Designing a nanobody against a BlaI/MecI/CopY family regulator

A surface that mixes hydrocarbon side chains with charges of both signs poses a difficult chemical problem. A binder gains by covering the greasy parts, but every polar group it pulls out of water needs a new partner. Our target, a bacterial transcriptional regulator of the BlaI/MecI/CopY family, presents such a surface across helices, loops and a short stretch of strand.

Target sequence: MAILEQCDGGPMLRVPELALGDLERDVLDALWKNGELSPVSVHQLVGEPRNVSVNTVASALKRLHQKGLLHREKVSHSYVYSPAISRADLQKLLIGEIANQFDDQYSSSFFAAFLDLAEEQGEDSLRMLEEMIAQRLEGGEE

Starting nanobody sequence: DVQLVESGGGLVQPGGSLRLSCAASESISTIIYMAWYRQGPGEQRELVAVILGQSLTKYADSVKGRFTISRDNAKNMVYLLMSNLRPEDTAVYYCNRVKDGPWGQGTQVTVSS

Computed backbone of the complex, before any changes:
Amino acid sequence: MAILEQCDGGPMLRVPELALGDLERDVLDALWKNGELSPVSVHQLVGEPRNVSVNTVASALKRLHQKGLLHREKVSHSYVYSPAISRADLQKLLIGEIANQFDDQYSSSFFAAFLDLAEEQGEDSLRMLEEMIAQRLEGGEE
Amino acid sequence: DVQLVESGGGLVQPGGSLRLSCAASESISTIIYMAWYRQGPGEQRELVAVILGQSLTKYADSVKGRFTISRDNAKNMVYLLMSNLRPEDTAVYYCNRVKDGPWGQGTQVTVSS
């Protein structure tokens, strides 16, 4: 899915390469929550509430696999699918694509925009960010 | 389906460098996960490096700091730059977009004095 609002009248910005339809996003969310699922299980979790067929869900799984977002493995008579990329990694990818459209990537203005958006969600969001930053500086994560 | 052909292997001395290439038969711009694997003599194929999209990279611990994966979507190419090569890097190297086959012929890298 393209970010259509970014194309309106302003500077020309590229949309992210990661174009996911609504069903594809719901399927990917189900896999991130459950880890590994068969097409039948995905249909029960995602397809039935959306009133779409097992074949429609199987097509979405195939497209996600073709995009490199899912691994699959043949187990007995069917495939089992699992995420090839974490939710965090996909989010990091999307943020990076936005940053790469600007010459001064990860500048103070970039981070200021992110903080402004977080502040619009309330002080709890800023306090959460403060705690997350403090934890990363203290933890020394690899 | 996209056909992937590996090249650029050869015989090098320890400490040497090689750049492996993976040529795709059609556009890879919509393929998020591209990876290099290797298989040493009598060993299982192991993941060496992953590139997600244009810039998010991950590496096996054994190659961190020595290998660099990159991609050029305009040329339909994925690369593996290997430096400070060691004898244990000797393997057939394979390129693939997921761990699911089929696998190509690969390209042999031999690190020997």

All structures here, and all verdicts on binding, come from computation rather than measurement.

The starting model engages the target with all three binding loops: CDR1 through binder Ile32 and Tyr33, CDR2 through Leu52, Leu56 and Lys58, and CDR3 through Val98, Lys99 and Asp100. Each design makes replacements in the reference, meaning the best binder so far, and is compared with it.

Design 1. We change serine 55 to threonine and leucine 56 to asparagine in CDR2, and aspartate 100 to asparagine in CDR3. Ser55 has no lasting contact, Leu56 rests against target Asp89, Lys92 and Leu93, and Asp100 forms a salt bridge with target Arg72. The change seems to hurt predicted binding badly, and we keep the starting reference. No reliable bound arrangement emerges. Losing both a greasy contact and a charge pair could explain this, but their effects cannot be separated.

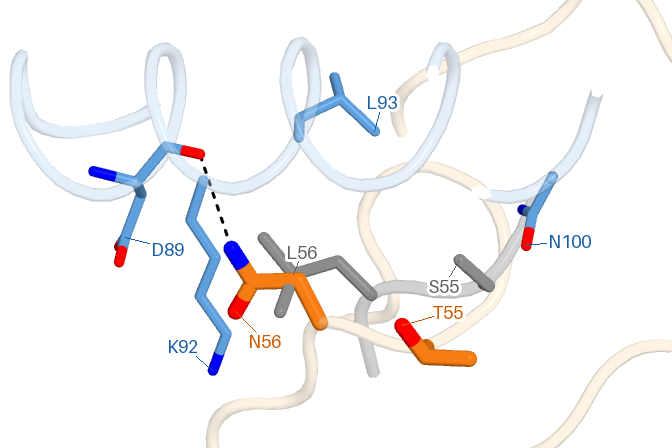
Leucine 56 to asparagine and serine 55 to threonine near target Asp89, Lys92, Leu93 and Asn100, with old side chains gray, new ones orange and target residues blue. Here and below, any dashes link polar atoms that lie close in one sampled model; some don't hold up in repeat predictions, and the text doesn't count them.

Design 2. In CDR1 we change isoleucine 31 to glutamine. The isoleucine only grazes target Gln66 and Lys67. The computed binding outlook is positive, and this design becomes the reference. Gln31 finds no steady partner, and binder Ile32 loses its backbone hydrogen bond with target Lys67, so the contacts do not explain the gain.

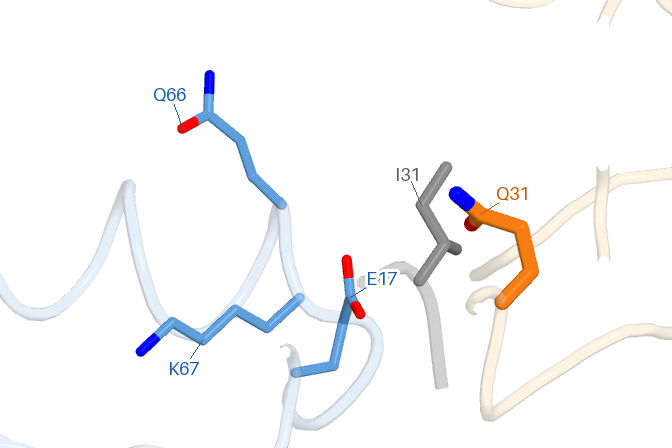
Isoleucine 31 to glutamine, beside target Glu17, Gln66 and Lys67.

Design 3. In CDR3 we change valine 98 to alanine. The valine lies against target His65 and Gly68. The predicted effect is that binding gets weaker, so the valine stays. Alanine merely brushes target His65 and His71, while binder Lys99 loses a backbone hydrogen bond to target His71 and a salt bridge with target Glu73. The branched side chain probably both fills space and steadies its neighbor.

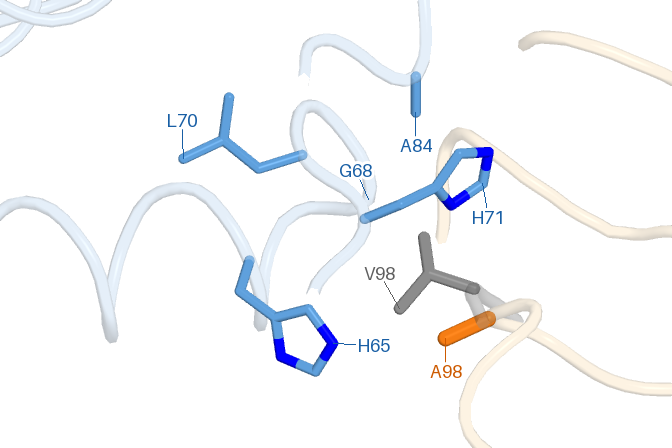
Valine 98 to alanine, among target His65, Gly68, Leu70, His71 and Ala84.

Design 4. We change threonine 30 to serine and tyrosine 33 to arginine in CDR1, and glutamine 54 to arginine in CDR2. Thr30 skims target Glu17, Tyr33 covers target Gly68, His71 and Ala84, and Gln54 has no regular partner. Next to the reference, this variant is predicted to bind better, and all three replacements carry forward. Ser30 lightly meets target Lys67, Arg33 contacts target Ala84 and hydrogen bonds to its backbone, and Arg54 forms a salt bridge with target Glu97. Binder Asp100 gains a hydrogen bond to the backbone of target Arg72, although binder Leu52 and Leu56 let go of target Leu93, and Val98 of target His65. Arginine's long reach and charged, hydrogen-donating tip plausibly outweigh the lost packing, but no single replacement can take the credit.

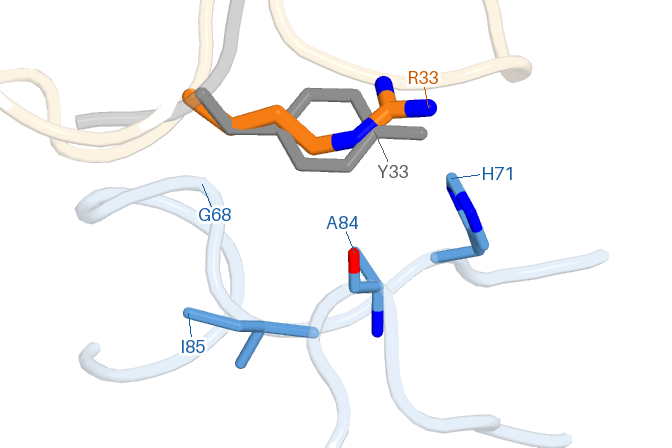
Tyrosine 33 to arginine, with target Gly68, His71, Ala84 and Ile85.

Design 5. We change arginine 33 to alanine, arginine 54 to serine and lysine 99 to proline, one in each loop. The arginines engage target Ala84 and Glu97 respectively, while Lys99 leans on target His71 and hydrogen bonds to it through its own backbone. In the prediction the change seems to hurt severely, and the reference stands. The model cannot place this binder with confidence. Both arginine contacts are removed and proline lacks a backbone NH, so all three loops may suffer at once.

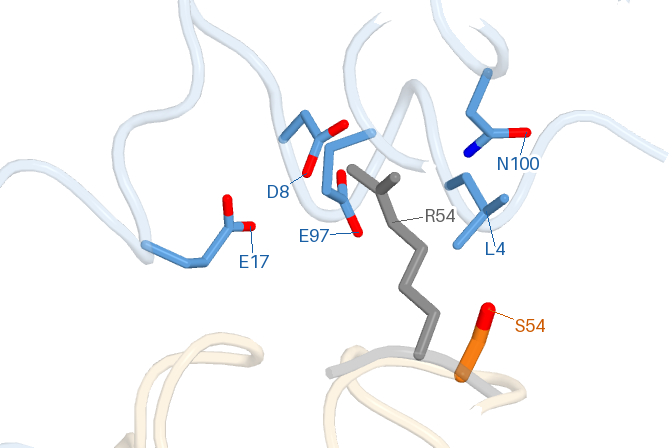
Arginine 54 to serine, laid onto the earlier design's pose near target Glu17, Glu97 and Asn100.

Design 6. In CDR2 we change leucine 52 to aspartate. The leucine sits against target Ile85 and Asp89. The predicted binding outlook is strongly negative, so we keep leucine. No dependable complex is found. A carboxylate here would probably have to shed water beside a hydrocarbon side chain while facing another negative charge.

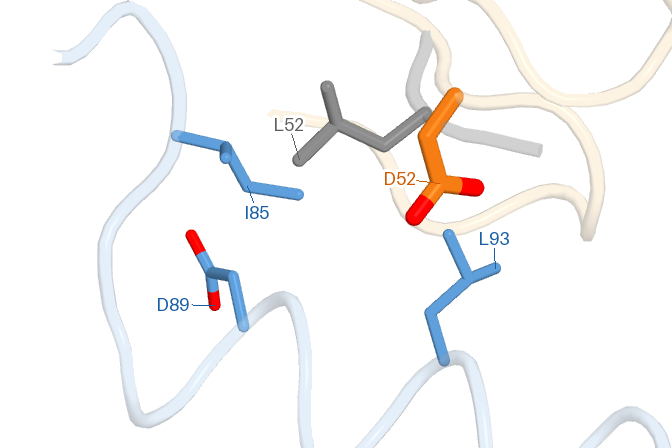
Leucine 52 to aspartate, superimposed on the earlier design's pose beside target Ile85, Asp89 and Leu93.

Design 7. We change serine 30 to alanine, arginine 54 to asparagine and aspartate 100 to serine. Ser30 just reaches target Lys67, and Arg54 pairs with target Glu97. Asp100 lies against target His65 and Arg72, hydrogen bonding to the histidine and to the arginine's backbone. The expected effect is that binding gets much weaker, and the reference is unchanged. The binder's placement becomes uncertain. The two lost charges are likelier causes than the marginal serine, though neither is tested alone.

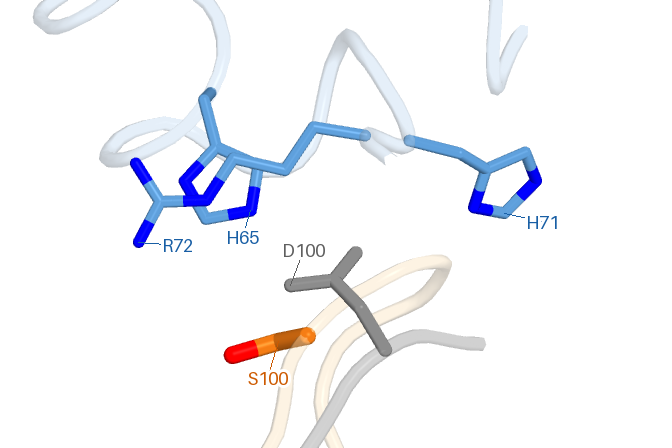
Aspartate 100 to serine, laid onto the earlier design's pose with target His65, His71 and Arg72.

Design 8. We change glutamine 31 to isoleucine, restoring the starting residue. The glutamine makes only glancing contact with target Gln66, Lys67 and Gly68. Compared with the reference, this variant is modelled to bind better, and it takes over that role. Ile31 still only brushes target Gln66 and Lys67, but binder Arg97 now settles against Gln66. Since the opposite replacement is favored in design 2, the preference at position 31 probably depends on the surrounding residues and acts indirectly.

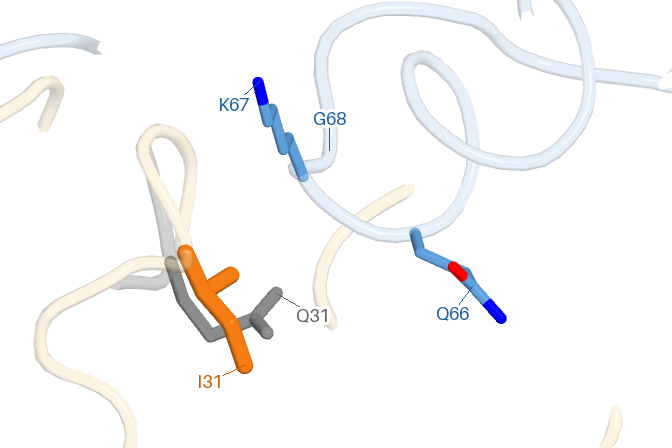
Glutamine 31 to isoleucine, next to target Gln66, Lys67 and Gly68.

Design 9. We change leucine 52 to asparagine, at the CDR2 position touching target Ile85 and Asp89. The replacement seems to hurt predicted binding and is not kept. Asn52 holds on to Ile85 but loses Asp89. Together with design 6, this suggests that polarity is costly here and a negative charge costlier still.

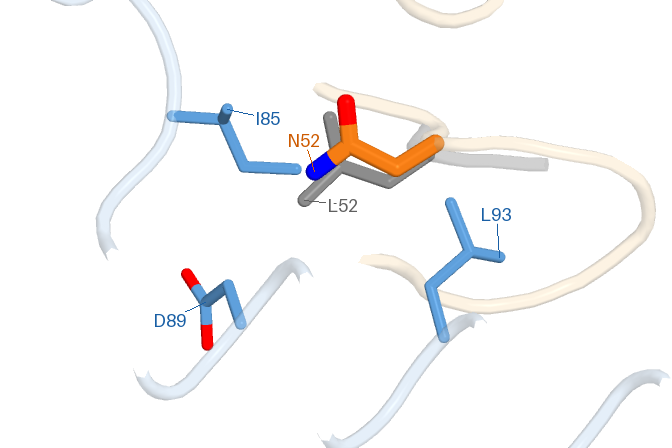
Leucine 52 to asparagine, facing target Ile85, Asp89 and Leu93.

Design 10. We change leucine 56 to lysine, lysine 99 to serine and aspartate 100 to tyrosine. Leu56 rests on target Lys92, Lys99 holds target His71, and Asp100 hydrogen bonds to target His65 and the backbone of Arg72. The computed outlook for binding is very poor, and the reference remains. There is no trustworthy pose to inspect. Lys56 may repel target Lys92, and tyrosine may fail to reproduce the aspartate's hydrogen bonds.

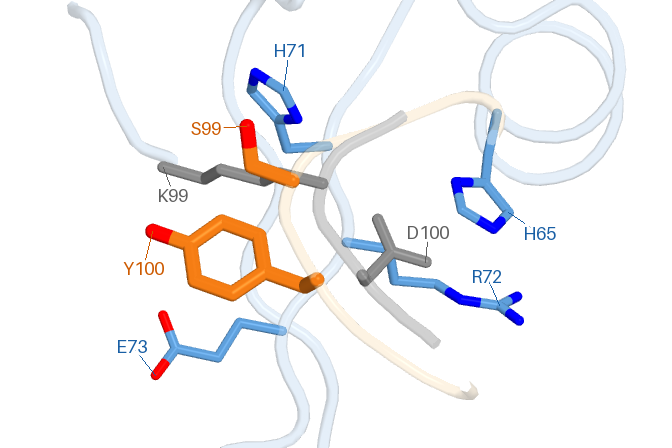
Aspartate 100 to tyrosine and lysine 99 to serine, near target His65, His71, Arg72 and Glu73.

Design 11. We change isoleucine 31 to threonine, glycine 53 to valine and lysine 99 to leucine. Ile31 grazes target Gln66 and Lys67, Gly53 in CDR2 scarcely reaches target Leu93, and Lys99 lies on target His71. The predicted effect is weaker binding, so none is retained. Thr31 has no stable contact, Val53 packs against Leu93, and Leu99 keeps the His71 contacts while adding a backbone hydrogen bond with target Arg72. Binder Ile32 gains contact with target Glu17, and binder Asp100 a salt bridge with Arg72. However, binder Arg33 loses its hold on target Gly68 and Ala84, which may outweigh these additions.

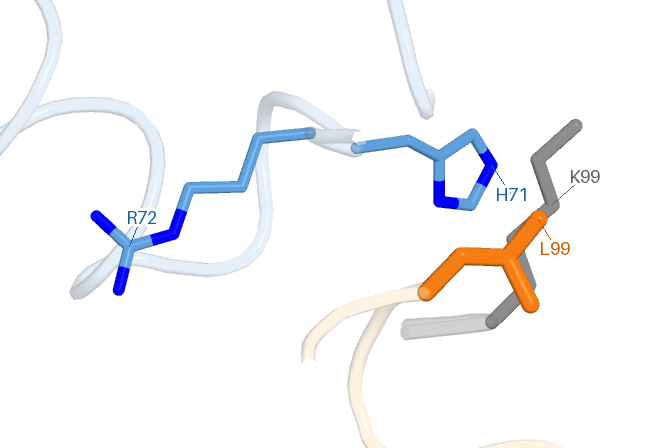
Lysine 99 to leucine, alongside target His71 and Arg72.

Design 12. In CDR1 we change isoleucine 32 to threonine. The isoleucine nestles against target Leu18 and Leu69 and shares a backbone hydrogen bond with target Lys67. This variant is predicted to bind about as well as the reference, which stays. Thr32 keeps the Lys67 bond and the Leu69 contact, and trades Leu18 for a hydrogen bond to the backbone of target Glu17. A similar branched shape and a new polar contact may offset the lost hydrocarbon.

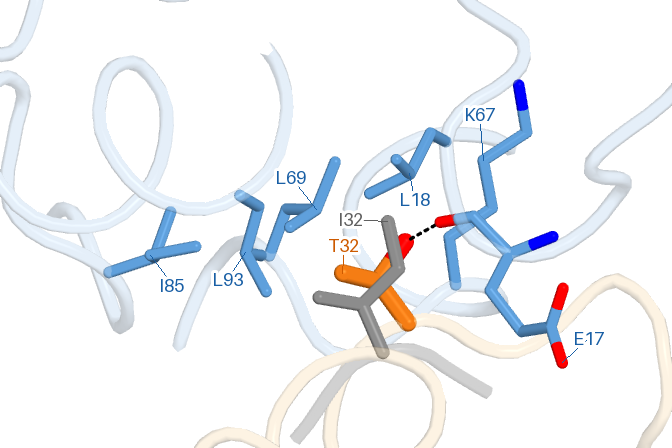
Isoleucine 32 to threonine, with target Glu17, Leu18, Lys67 and Leu69.

Design 13. In CDR3 we change arginine 97 to isoleucine. The arginine lies along target Gln66 and hydrogen bonds to its backbone. The change seems to hurt modelled binding, so arginine stays. Ile97 only skims target Gly68, and binder Arg33 loses its hydrogen bond to the backbone of target Ala84. A shorter, nonpolar side chain presumably lacks both the reach and the donor groups this position uses.

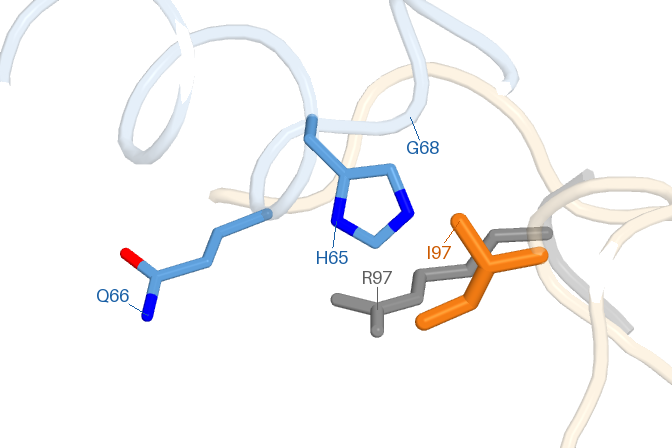
Arginine 97 to isoleucine, near target His65, Gln66 and Gly68.

Design 14. We change arginine 97 to tyrosine, again replacing the partner of target Gln66. The predicted binding outlook is sharply negative, and the reference holds. Tyr97 makes only faint contact with target His65, Gln66 and Gly68. Elsewhere, binder Ile32 and Val98 gain packing with target Lys67 and His65 respectively, and binder Asp100 a salt bridge with target Arg72. Both replacements at 97 lose the bond to Gln66, a likely shared cause, but the contacts do not explain the larger penalty for tyrosine.

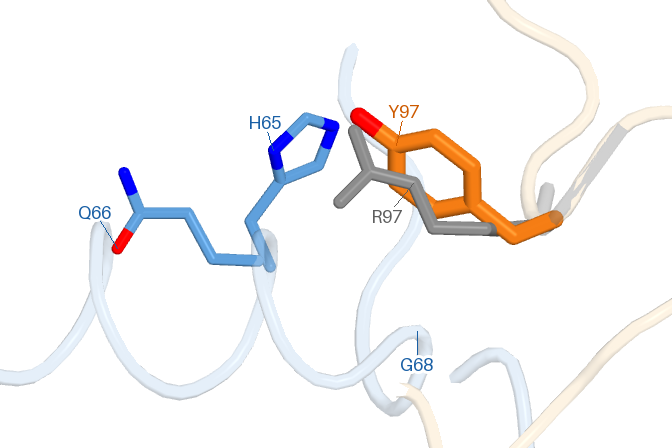
Arginine 97 to tyrosine, near target His65, Gln66 and Gly68.

Design 15. We change isoleucine 31 to leucine, leucine 56 to histidine and aspartate 100 to tyrosine. Ile31 brushes target Gln66 and Lys67, Leu56 meets target Lys92, and Asp100 bridges target His65 and Arg72. The expected effect is that binding gets far weaker, and we discard the design. Leu31 remains marginal, His56 contacts target Asp89 and Lys92 with a hydrogen bond to the former, and Tyr100 spreads over target His71, Arg72 and Glu73 with a hydrogen bond to the last. Binder Ile32 and Arg97 also gain contacts. Apparently these do not repay what is lost, perhaps the aspartate's charge and its original hydrogen bonds.

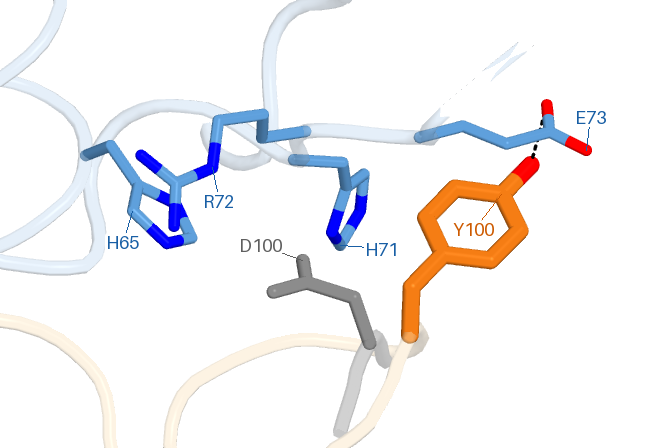
Aspartate 100 to tyrosine, among target His65, His71, Arg72 and Glu73.

Design 16. In CDR2 we change glycine 53 to phenylalanine. The glycine hardly meets target Leu93. Next to the reference, this variant is computed to bind about equally well, and glycine stays. The ring covers target Val15, Glu17, Leu18, Leu93 and Glu97, while binder Leu52 and Arg54 gain packing with Leu93 and Glu97 respectively. There is evidently room in the model, but screening two glutamates from water may cancel the hydrophobic gain.

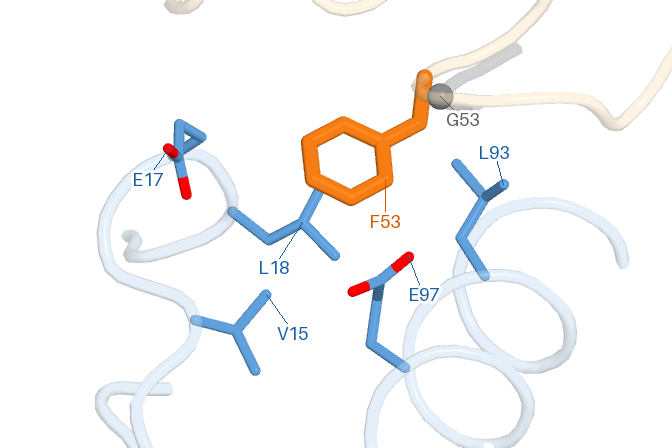
Glycine 53 to phenylalanine, with target Val15, Glu17, Leu18, Leu93 and Glu97.

Design 17. In CDR3 we change lysine 99 to asparagine. The lysine rests on target His71 and hydrogen bonds to it through the binder backbone. The change seems to do essentially nothing to predicted binding, so lysine stays. Asn99 preserves both interactions and adds another hydrogen bond to His71. This suggests that backbone placement matters more here than positive charge.

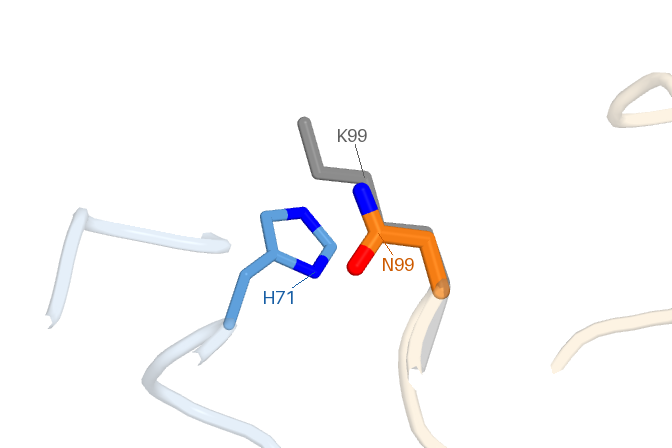
Lysine 99 to asparagine, beside target His71.

The best binder overall is design 8, which is predicted to bind far better than the start, with moderate confidence in its modelled interface. Because position 31 returns to isoleucine, its net replacements are threonine 30 to serine, tyrosine 33 to arginine and glutamine 54 to arginine.

Final nanobody sequence: DVQLVESGGGLVQPGGSLRLSCAASESISSIIRMAWYRQGPGEQRELVAVILGRSLTKYADSVKGRFTISRDNAKNMVYLLMSNLRPEDTAVYYCNRVKDGPWGQGTQVTVSS

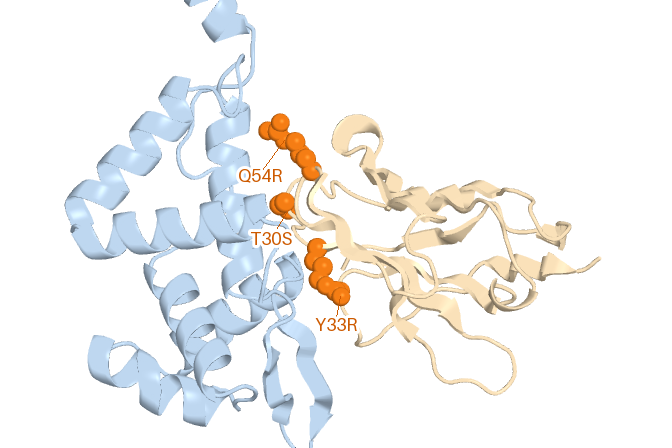
The whole final complex, with the target pale blue, the binder pale orange and the side chains that differ from the start as orange spheres.

What does this target want from a binder? In CDR1 and CDR2, the predictions favor arginines at 33 and 54, the first reaching the backbone of target Ala84 and the second pairing with target Glu17 and Glu97 in the final model. Their support comes only from combined replacements. Single replacements favor a nonpolar leucine at 52 against target Ile85 and Asp89. Nearby, binder Leu56 rests on target Lys92, and binder Lys58, never varied, pairs with target Asp89. Position 32 accepts either isoleucine or threonine against target Leu69.

In CDR3, the predictions favor arginine at 97 to reach the backbone of target Gln66, and valine over alanine at 98. Lysine and asparagine serve about equally at 99, both keeping the backbone bond to target His71. Aspartate at 100, facing target His65 and Arg72, looks worth preserving: every design that replaces it is predicted to bind far worse, although each carries other replacements too.

The predictions argue against a polar or especially an acidic residue at 52, against isoleucine or tyrosine at 97, and against trimming 98. They also caution against pursuing contact for its own sake, since a large ring at 53 touches much more of the target with no computed gain.